# Substitutions in a minibinder against a Vibrio helicase

The starting design was an 89-residue helical minibinder directed at a Vibrio helicase, possibly a single domain of the protein. All structures and binding outcomes described here were computed, and none was measured.

Target sequence: MRLQVGGLTKKHLLKHLSKKGVQLNAFAQQLFDDDKVECADEIQSFFLTIKTPFDFGLYFGATLGEMIEAASTQNLSPCPLVVAPYLRLQEIDLAKGEYLTVVSSPLSNDKAYPRGLYLRDLDDGFWLRGFRCSDDCIFPPSKKFVFVSEIAKEC

Starting binder sequence: SSAAAEGKKVFDELMTQINAVFADVEDKTEMNQQDDMNKSLGSLALQANAMYQKAKKGDSSLIDSTKTDVQENLKKVIAQADETAKANQ

Structure prediction before any mutation:
Amino acid sequence: MRLQVGGLTKKHLLKHLSKKGVQLNAFAQQLFDDDKVECADEIQSFFLTIKTPFDFGLYFGATLGEMIEAASTQNLSPCPLVVAPYLRLQEIDLAKGEYLTVVSSPLSNDKAYPRGLYLRDLDDGFWLRGFRCSDDCIFPPSKKFVFVSEIAKEC
Amino acid sequence: SSAAAEGKKVFDELMTQINAVFADVEDKTEMNQQDDMNKSLGSLALQANAMYQKAKKGDSSLIDSTKTDVQENLKKVIAQADETAKANQ
């Protein structure tokens, strides 16, 4: 899937999320409050793909590191963190309670600091949530993760 | 071999049960609460797989004990997920 990212300040991006009824948990708020989380003025296009640990042959669950390593052999890479809020602004059909986790590079070596963002649709609304993850956290084999496809090219 | 066939049957049964508990944990809890339960489930899957690899070589010695151990520990993970879900209410 193709996604355009950029052109909004962080303040305006958060305002658009709020207008769409998107809720943030405390970890997501912590990430957006961090000055190191920047929103680019330039609009960029990314080709996104969804992969599970199962898709990488990791049938018993996987760490993020294992998935990122496996993804790199398929020309897939972590997303810019800002992909998550822009993806949430799209009309994405998630099953109720299903997770869609955006794989990004860590902002901090502190394992208590939020590792990234995910989308979830629940009875109480649409969520953009942060999560914490040590290097050894295990994710289920069928859990969906978003990567950037490096083979995508504008014609 | 009959060990390989019995091992595959038990392995498939256990993996079905493990994956159902993975889904149950995800449904009942928040992502930030799941790490210990997911680690337990991954370890049980590795244990089931190790049993199956021996059964493929004709060694059925771990089939019964692995089935018992995995199913007992799945009950503990289910209880932990239920307890976590109650605490969130």
């Amino acid at each position: 899937m193709r996604l355009q990212v950029g052109g909004l300040t962080k303040k305006h991006l958060l305002k658009h999320l709020s207008k769409k009824g998107v809720q943030l948990n405390a970890f997501a708020q912590q990430l957006f409050d961090d000055d190191k989380v920047e929103c680019a003025d330039e609009i960029q296009s990314f080709f996104l793909t969804i992969k599970t640990p199962f898709d990488f042959g990791l049938y018993f669950g996987a760490t993020l590191g294992e998935m990122i390593e496996a993804a790199s052999t398929q020309n897939l890479s972590p997303c810019p963190l800002v992909v998550a809020p822009y993806l949430r602004l799209q009309e994405i059909d998630l099953a109720k309670g299903e997770y869609l986790t955006v794989v990004s590079s860590p902002l901090s070596n502190d394992k208590a600091y939020p590792r990234g963002l995910y989308l979830r649709d629940l009875d109480d609304g649409f969520w953009l949530r942060g999560f914490r993850c040590s290097d050894d956290c295990i994710f289920p084999p069928s859990k969906k993760f978003v990567f950037v496809s490096e083979i995508a090219k504008e014609c | 071999s009959s060990a390989a066939a019995e091992g595959k049957k038990v392995f498939d049964e256990l993996m079905t049960q493990i994956n159902a508990v993975f889904a149950d944990v995800e449904d009942k809890t928040e992502m930030n609460q799941q790490d210990d339960m997911n680690k337990s489930l991954g370890s049980l899957a590795l244990q089931a797989n190790a049993m199956y690899q021996k059964a493929k070589k004709g060694d059925s010695s771990l089939i019964d004990s692995t089935k018992t151990d995995v199913q007992e520990n799945l009950k503990k993970v289910i209880a932990q997920a239920d307890e976590t879900a109650k605490a969130n209410q």

Two binder helices and their connecting loop lay across target loops and strands. Binder Met31 sat among target Tyr99, Tyr118, Phe131, Phe139 and Lys143. Nearby, binder Glu26 paired with target Lys143, and binder Glu30 with target Arg120 and Arg129. Binder Phe22 rested against target Pro140 and Pro141, while binder Met15, Ala45, Leu46 and Asn49 gathered around target Phe60.

## Round 1: F22H/E30S

F22H/E30S greatly reduced predicted binding relative to the starting design. In helix 1, the smaller, more polar His22 kept contact with target Pro140 but lost Pro141. In the loop, Ser30 gave up the salt bridges to target Arg120 and Arg129 and only grazed Tyr99. Binder Glu26 and Asn38 also lost nonpolar contacts. Either substitution could have been responsible.

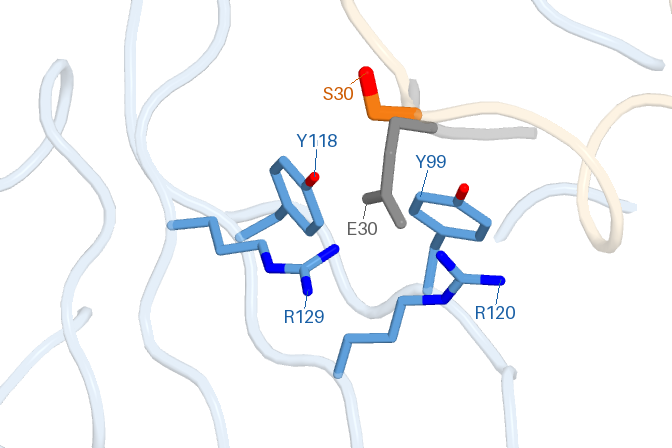
E30S is shown with target Tyr99, Tyr118, Arg120 and Arg129, with the old side chain gray, the new one orange and target residues blue. Here and below, any dashes link polar atoms that lie close in one sampled model; some don't hold up in repeat predictions, and the text doesn't count them.

## Round 2: M31F/N38F

M31F/N38F was predicted to destabilize the complex severely, and the variant could not be placed reliably. Both sites were in helix 2, where Met31 had filled a largely aromatic pocket and Asn38 had hydrogen-bonded to the backbone of target Ile138. A rigid phenyl ring may have fitted poorly at either site.

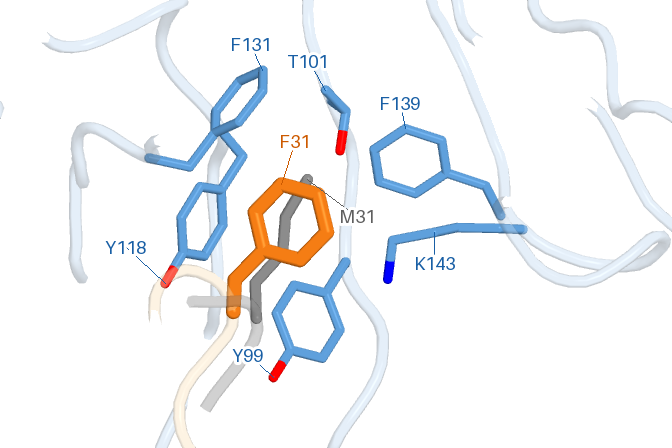
M31F is shown with target Tyr99, Thr101, Tyr118, Phe131, Phe139 and Lys143.

## Round 3: E26W/N32M

E26W/N32M was expected to hurt binding badly, leaving the binder's position uncertain. Trp26 removed the charge that had paired with target Lys143. Met32 could not replace the hydrogen bonds from Asn32, in helix 2, to the backbone of target Gly130 and Arg132. Loss of either polar anchor was a plausible cause.

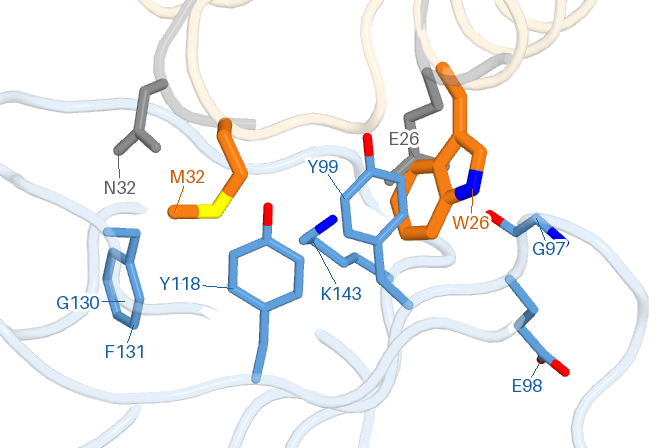
E26W/N32M is laid onto the earlier design's pose, near target Tyr99, Tyr118, Gly130, Phe131 and Lys143.

## Round 4: D27N/T29P

Predicted binding fell sharply with D27N/T29P, and no dependable binding mode emerged. Binder Asp27 had only brushed target Arg120, whereas the backbone of Thr29 had hydrogen-bonded to target Tyr99 and Arg120. Proline restricts backbone geometry and may have distorted this loop, although its effect was not isolated.

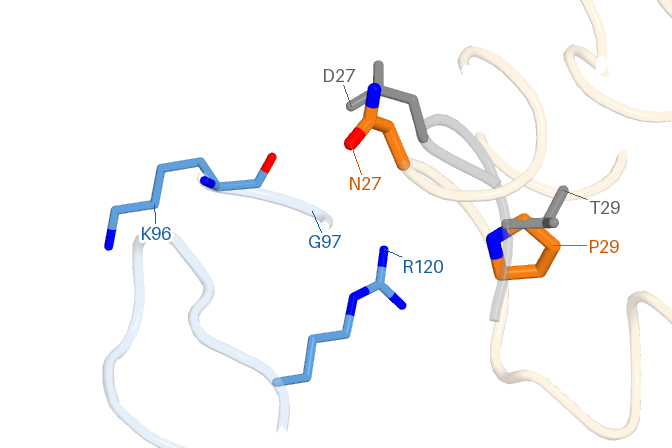
T29P and D27N are shown with target Lys96, Gly97 and Arg120.

## Round 5: N32A/N38F

With N32A/N38F, predicted binding was much reduced and the arrangement of the complex was unresolved. Both binder asparagines had hydrogen-bonded to target backbone, which neither new side chain could do. Alanine also offered less surface to target Phe27 and Phe131.

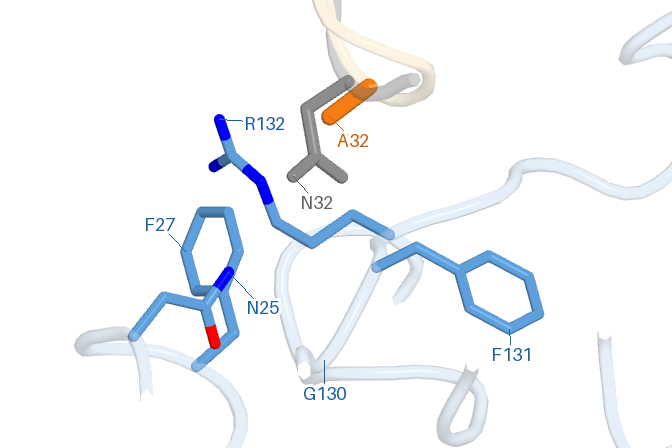
N32A is laid onto the earlier design's pose beside target Asn25, Phe27, Gly130, Phe131 and Arg132.

## Round 6: D35P/K39R

D35P/K39R was predicted to be strongly destabilizing and yielded no trustworthy model of the complex. Binder Asp35 had touched target Cys137 and lain close to the like-charged Asp136, with which binder Lys39 formed a salt bridge. Arginine preserved the positive charge, so proline's disruption of helix 2 seemed the likelier cause.

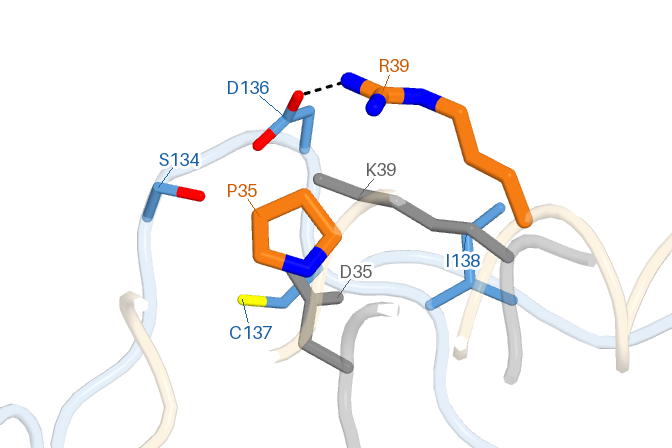
K39R and D35P are shown with target Ser134, Asp136, Cys137 and Ile138.

## Round 7: E26W/N38L

A large loss of predicted binding followed E26W/N38L, again without a reliable placement. The binder gave up the acid facing target Lys143 and the amide facing the Ile138 backbone. As in round 3, hydrophobic groups appeared to be poor replacements for paired polar ones.

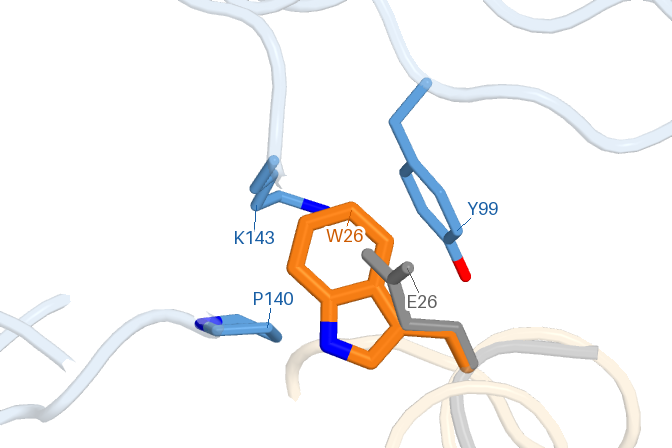
E26W is laid onto the earlier design's pose next to target Tyr99, Pro140 and Lys143.

## Round 8: D27N/S40T

D27N/S40T improved predicted binding and became the running best. Binder Asn27 remained at the fringe of target Arg120, and position 40 in helix 2 made no persistent target contact as serine or threonine. The contacts did not explain the gain. Tolerance of Asn27 here did, however, point to Pro29 as the problem in round 4.

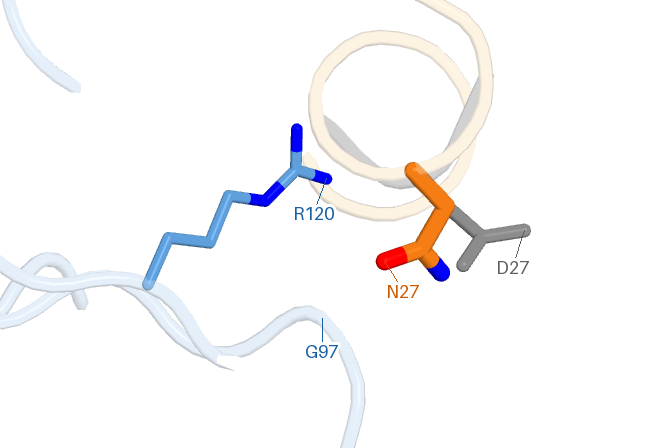
D27N is shown with target Gly97 and Arg120.

## Round 9: N32D

N32D left predicted binding essentially unchanged and was not adopted. Binder Asp32 gained a salt bridge to target Arg132 and stayed against Phe27, but lost the Phe131 contact and the hydrogen bond to the Arg132 backbone. Binder Thr29 also lost its bond to target Arg120. These gains and losses may have cancelled.

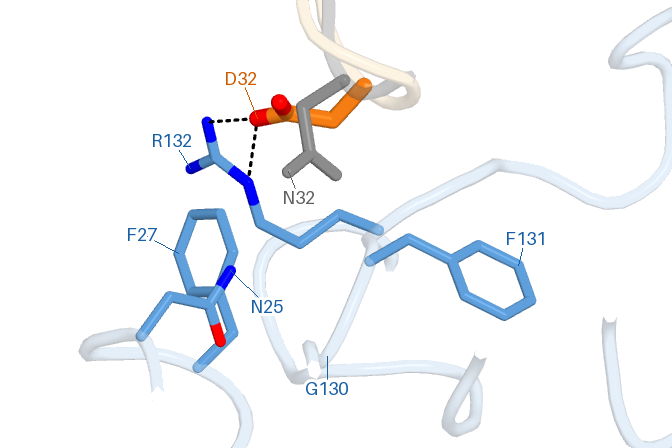
N32D is shown with target Asn25, Phe27, Gly130, Phe131 and Arg132.

## Round 10: F22L/N32Y

F22L/N32Y was expected to hurt greatly compared with the running best, and its docking was uncertain. Leu22 removed the aromatic face that had met target Pro140 and Pro141. Tyr32 introduced a bulky ring where a compact amide had reached the backbone of target Arg132. Their contributions could not be separated.

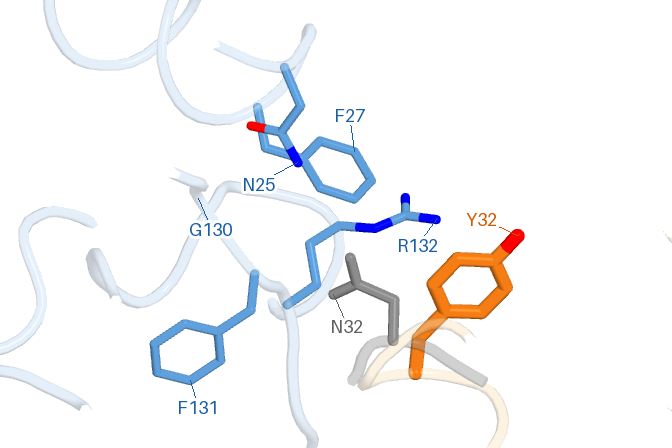
N32Y is shown with target Asn25, Phe27, Gly130, Phe131 and Arg132.

## Round 11: N27Y/M31F

Predicted binding was far weaker with N27Y/M31F. Binder Tyr27 only skimmed target Lys96, Gly97 and Arg120. Phe31 occupied the methionine's pocket and added a backbone hydrogen bond to target Tyr99, but lost Tyr118, while binder Glu26 lost its own bond to Tyr99. Together with round 2, this suggested that the pocket suited a flexible side chain, although M31F was never tried alone.

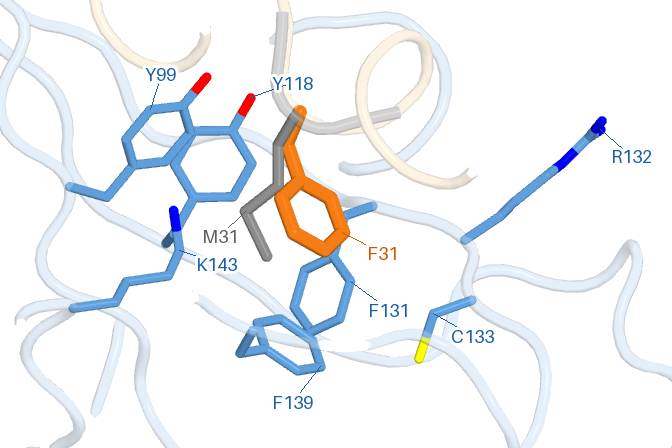
M31F is shown with target Tyr99, Tyr118, Phe131, Arg132, Phe139 and Lys143.

## Round 12: F11Y/E26D

F11Y/E26D reduced predicted binding. In helix 1, Tyr11 made only marginal contact with target Phe60, like the phenylalanine before it. The shorter Asp26 kept its backbone hydrogen bonds and the salt bridge to target Lys143 but no longer reached Pro140. A new hydrogen bond from binder Glu30 to target Tyr118 did not compensate. Length may therefore matter at position 26, though the added hydroxyl of Tyr11 could also have contributed.

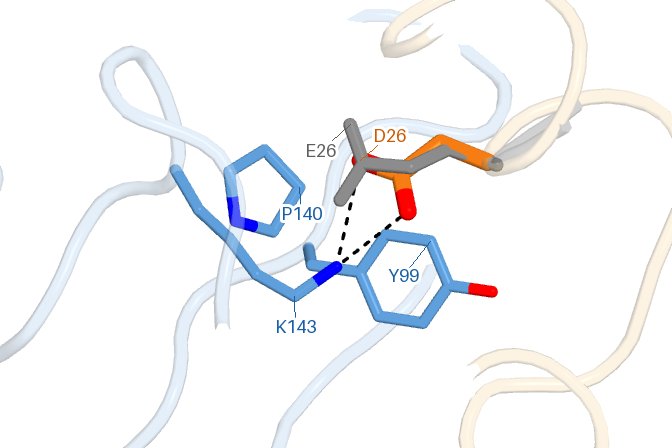
E26D is shown with target Tyr99, Pro140 and Lys143.

## Round 13: F22W/N32D

F22W/N32D was predicted to stabilize the complex, and both substitutions entered the running best. Binder Trp22 retained target Pro140 and Pro141 and extended to Ile138 and Phe139. Asp32 formed a salt bridge with target Arg132, this time keeping the hydrogen bond to its backbone. Binder Asn27 and Asp35 gained hydrogen bonds to target Arg120 and Ser134, respectively, while Asn38 lost its hold on target Ile138. Because N32D alone had been neutral, the broader ring of Trp22 probably supplied the gain, by itself or in concert with Asp32.

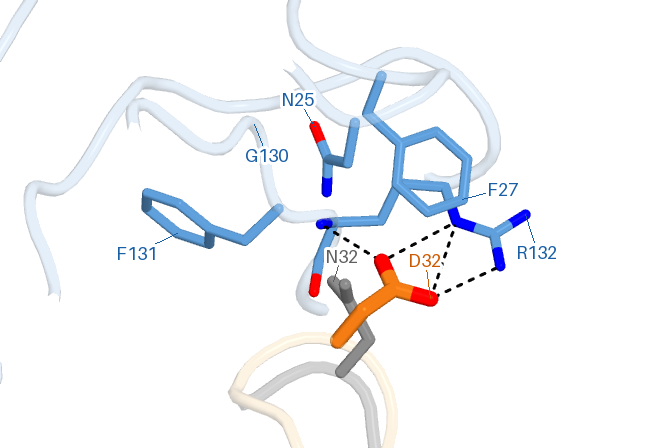
N32D is shown beside target Asn25, Phe27, Gly130, Phe131 and Arg132.

## Round 14: G42H

G42H improved predicted binding and was carried forward. Gly42, in helix 2, had scarcely reached target Phe60 and Ile138. Histidine lay against both and hydrogen-bonded to the Phe60 backbone. Binder Trp22 gained contact with target Phe60 while losing Phe139, and binder Asn38 recovered its bond to the Ile138 backbone. As the sole substitution, His42 accounted for the gain, probably by filling a gap with a ring that could also satisfy a polar group.

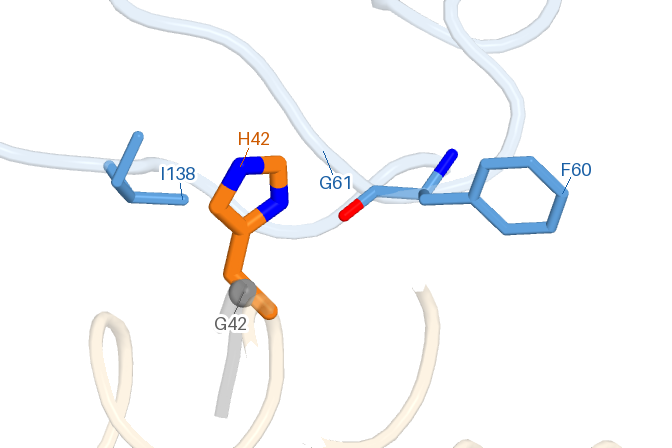
G42H is shown with target Phe60, Gly61 and Ile138.

## Round 15: E26K/N38S

E26K/N38S was expected to hurt binding. Binder Lys26 exchanged the salt bridge to target Lys143 for one to Glu98 and, like Asp26, lost Pro140. Ser38 still touched target Ile138 but no longer hydrogen-bonded to its backbone, and binder Thr29 lost its bond to target Arg120. The new charge pair apparently did not offset these losses.

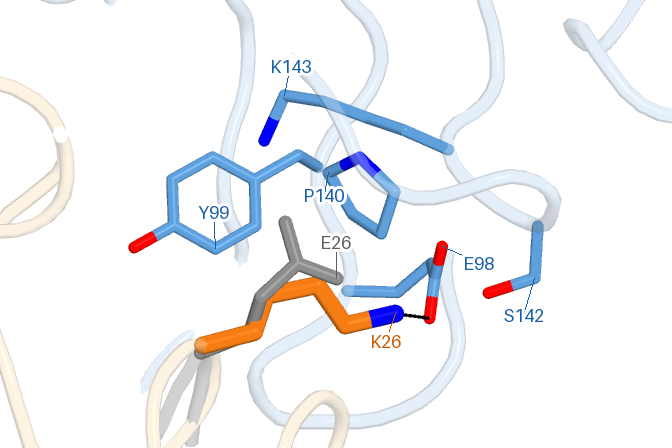
E26K is shown with target Glu98, Tyr99, Pro140, Ser142 and Lys143.

## Round 16: A45Y/N49M

Predicted binding was reduced by A45Y/N49M. Both helix 2 positions stayed against target Phe60, and Tyr45 also reached Pro141. However, binder Phe11 and Trp22 lost contact with Phe60, and Trp22 regained target Phe139. The larger side chains may have crowded out existing partners of Phe60.

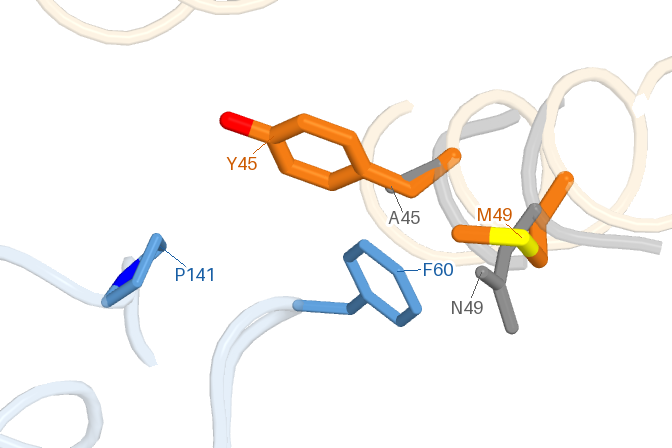
A45Y and N49M are shown with target Phe60 and Pro141.

## Round 17: N27V/D32E

N27V/D32E made no appreciable difference to predicted binding and was not retained. Binder Val27 kept the hydrogen bond to target Arg120, consistent with its being made by the binder's backbone. Glu32 preserved the salt bridge and hydrogen bond to target Arg132 and the contact with Phe27, but lost Phe131. Either acid seemed able to serve here.

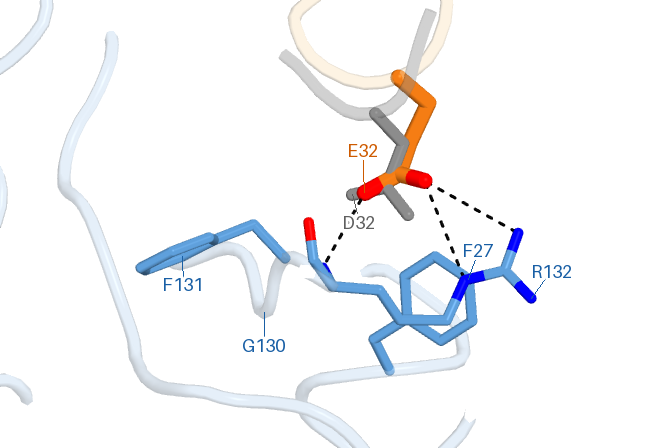
D32E is shown with target Phe27, Gly130, Phe131 and Arg132.

## The final design

The best design overall came from round 14 and carried F22W/D27N/N32D/S40T/G42H. Its predicted binding was greatly improved over the start, and its interface was modelled with confidence.

Final binder sequence: SSAAAEGKKVFDELMTQINAVWADVENKTEMDQQDDMNKTLHSLALQANAMYQKAKKGDSSLIDSTKTDVQENLKKVIAQADETAKANQ

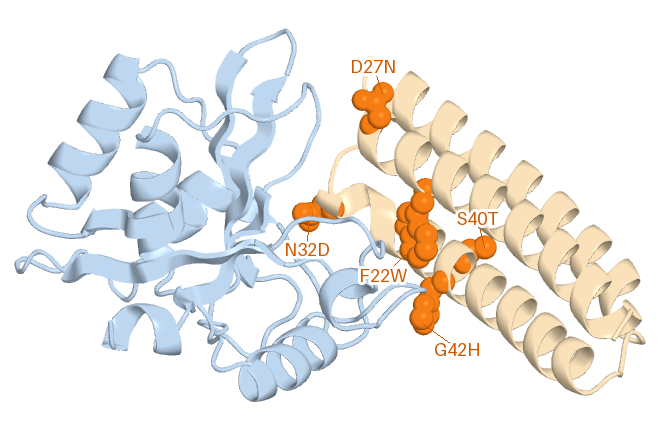
The whole final complex is shown with the target pale blue, the binder pale orange and side chains that differ from the start as orange spheres.

## What the predictions favor against this target

The predictions favored a broad aromatic side chain at binder position 22, with tryptophan spanning target Phe60, Pro140 and Pro141. At position 42 they favored histidine, which bridged target Phe60 and Ile138 and bonded to the target backbone. Flexible Met31 remained the preferred occupant of the pocket lined by target Tyr99, Tyr118, Phe131 and Phe139.

Around these hydrophobic contacts, the favored binder kept Glu26 against target Lys143 and Pro140, Glu30 against target Arg120 and Arg129, and Lys39 against target Asp136. Asn38 supplied a hydrogen bond to the backbone of target Ile138. Position 32 accepted asparagine, aspartate or glutamate, each able to hydrogen-bond to the backbone of target Arg132. Asn27 and Thr40 helped as a pair, for no evident structural reason.

The predictions disfavored proline at binder positions 29 and 35, hydrophobic replacements at 26, 32 and 38, smaller side chains at 22, phenylalanine at 31 and added bulk at 45 and 49. All of these were tried in pairs, so the warnings about individual positions remain inferences.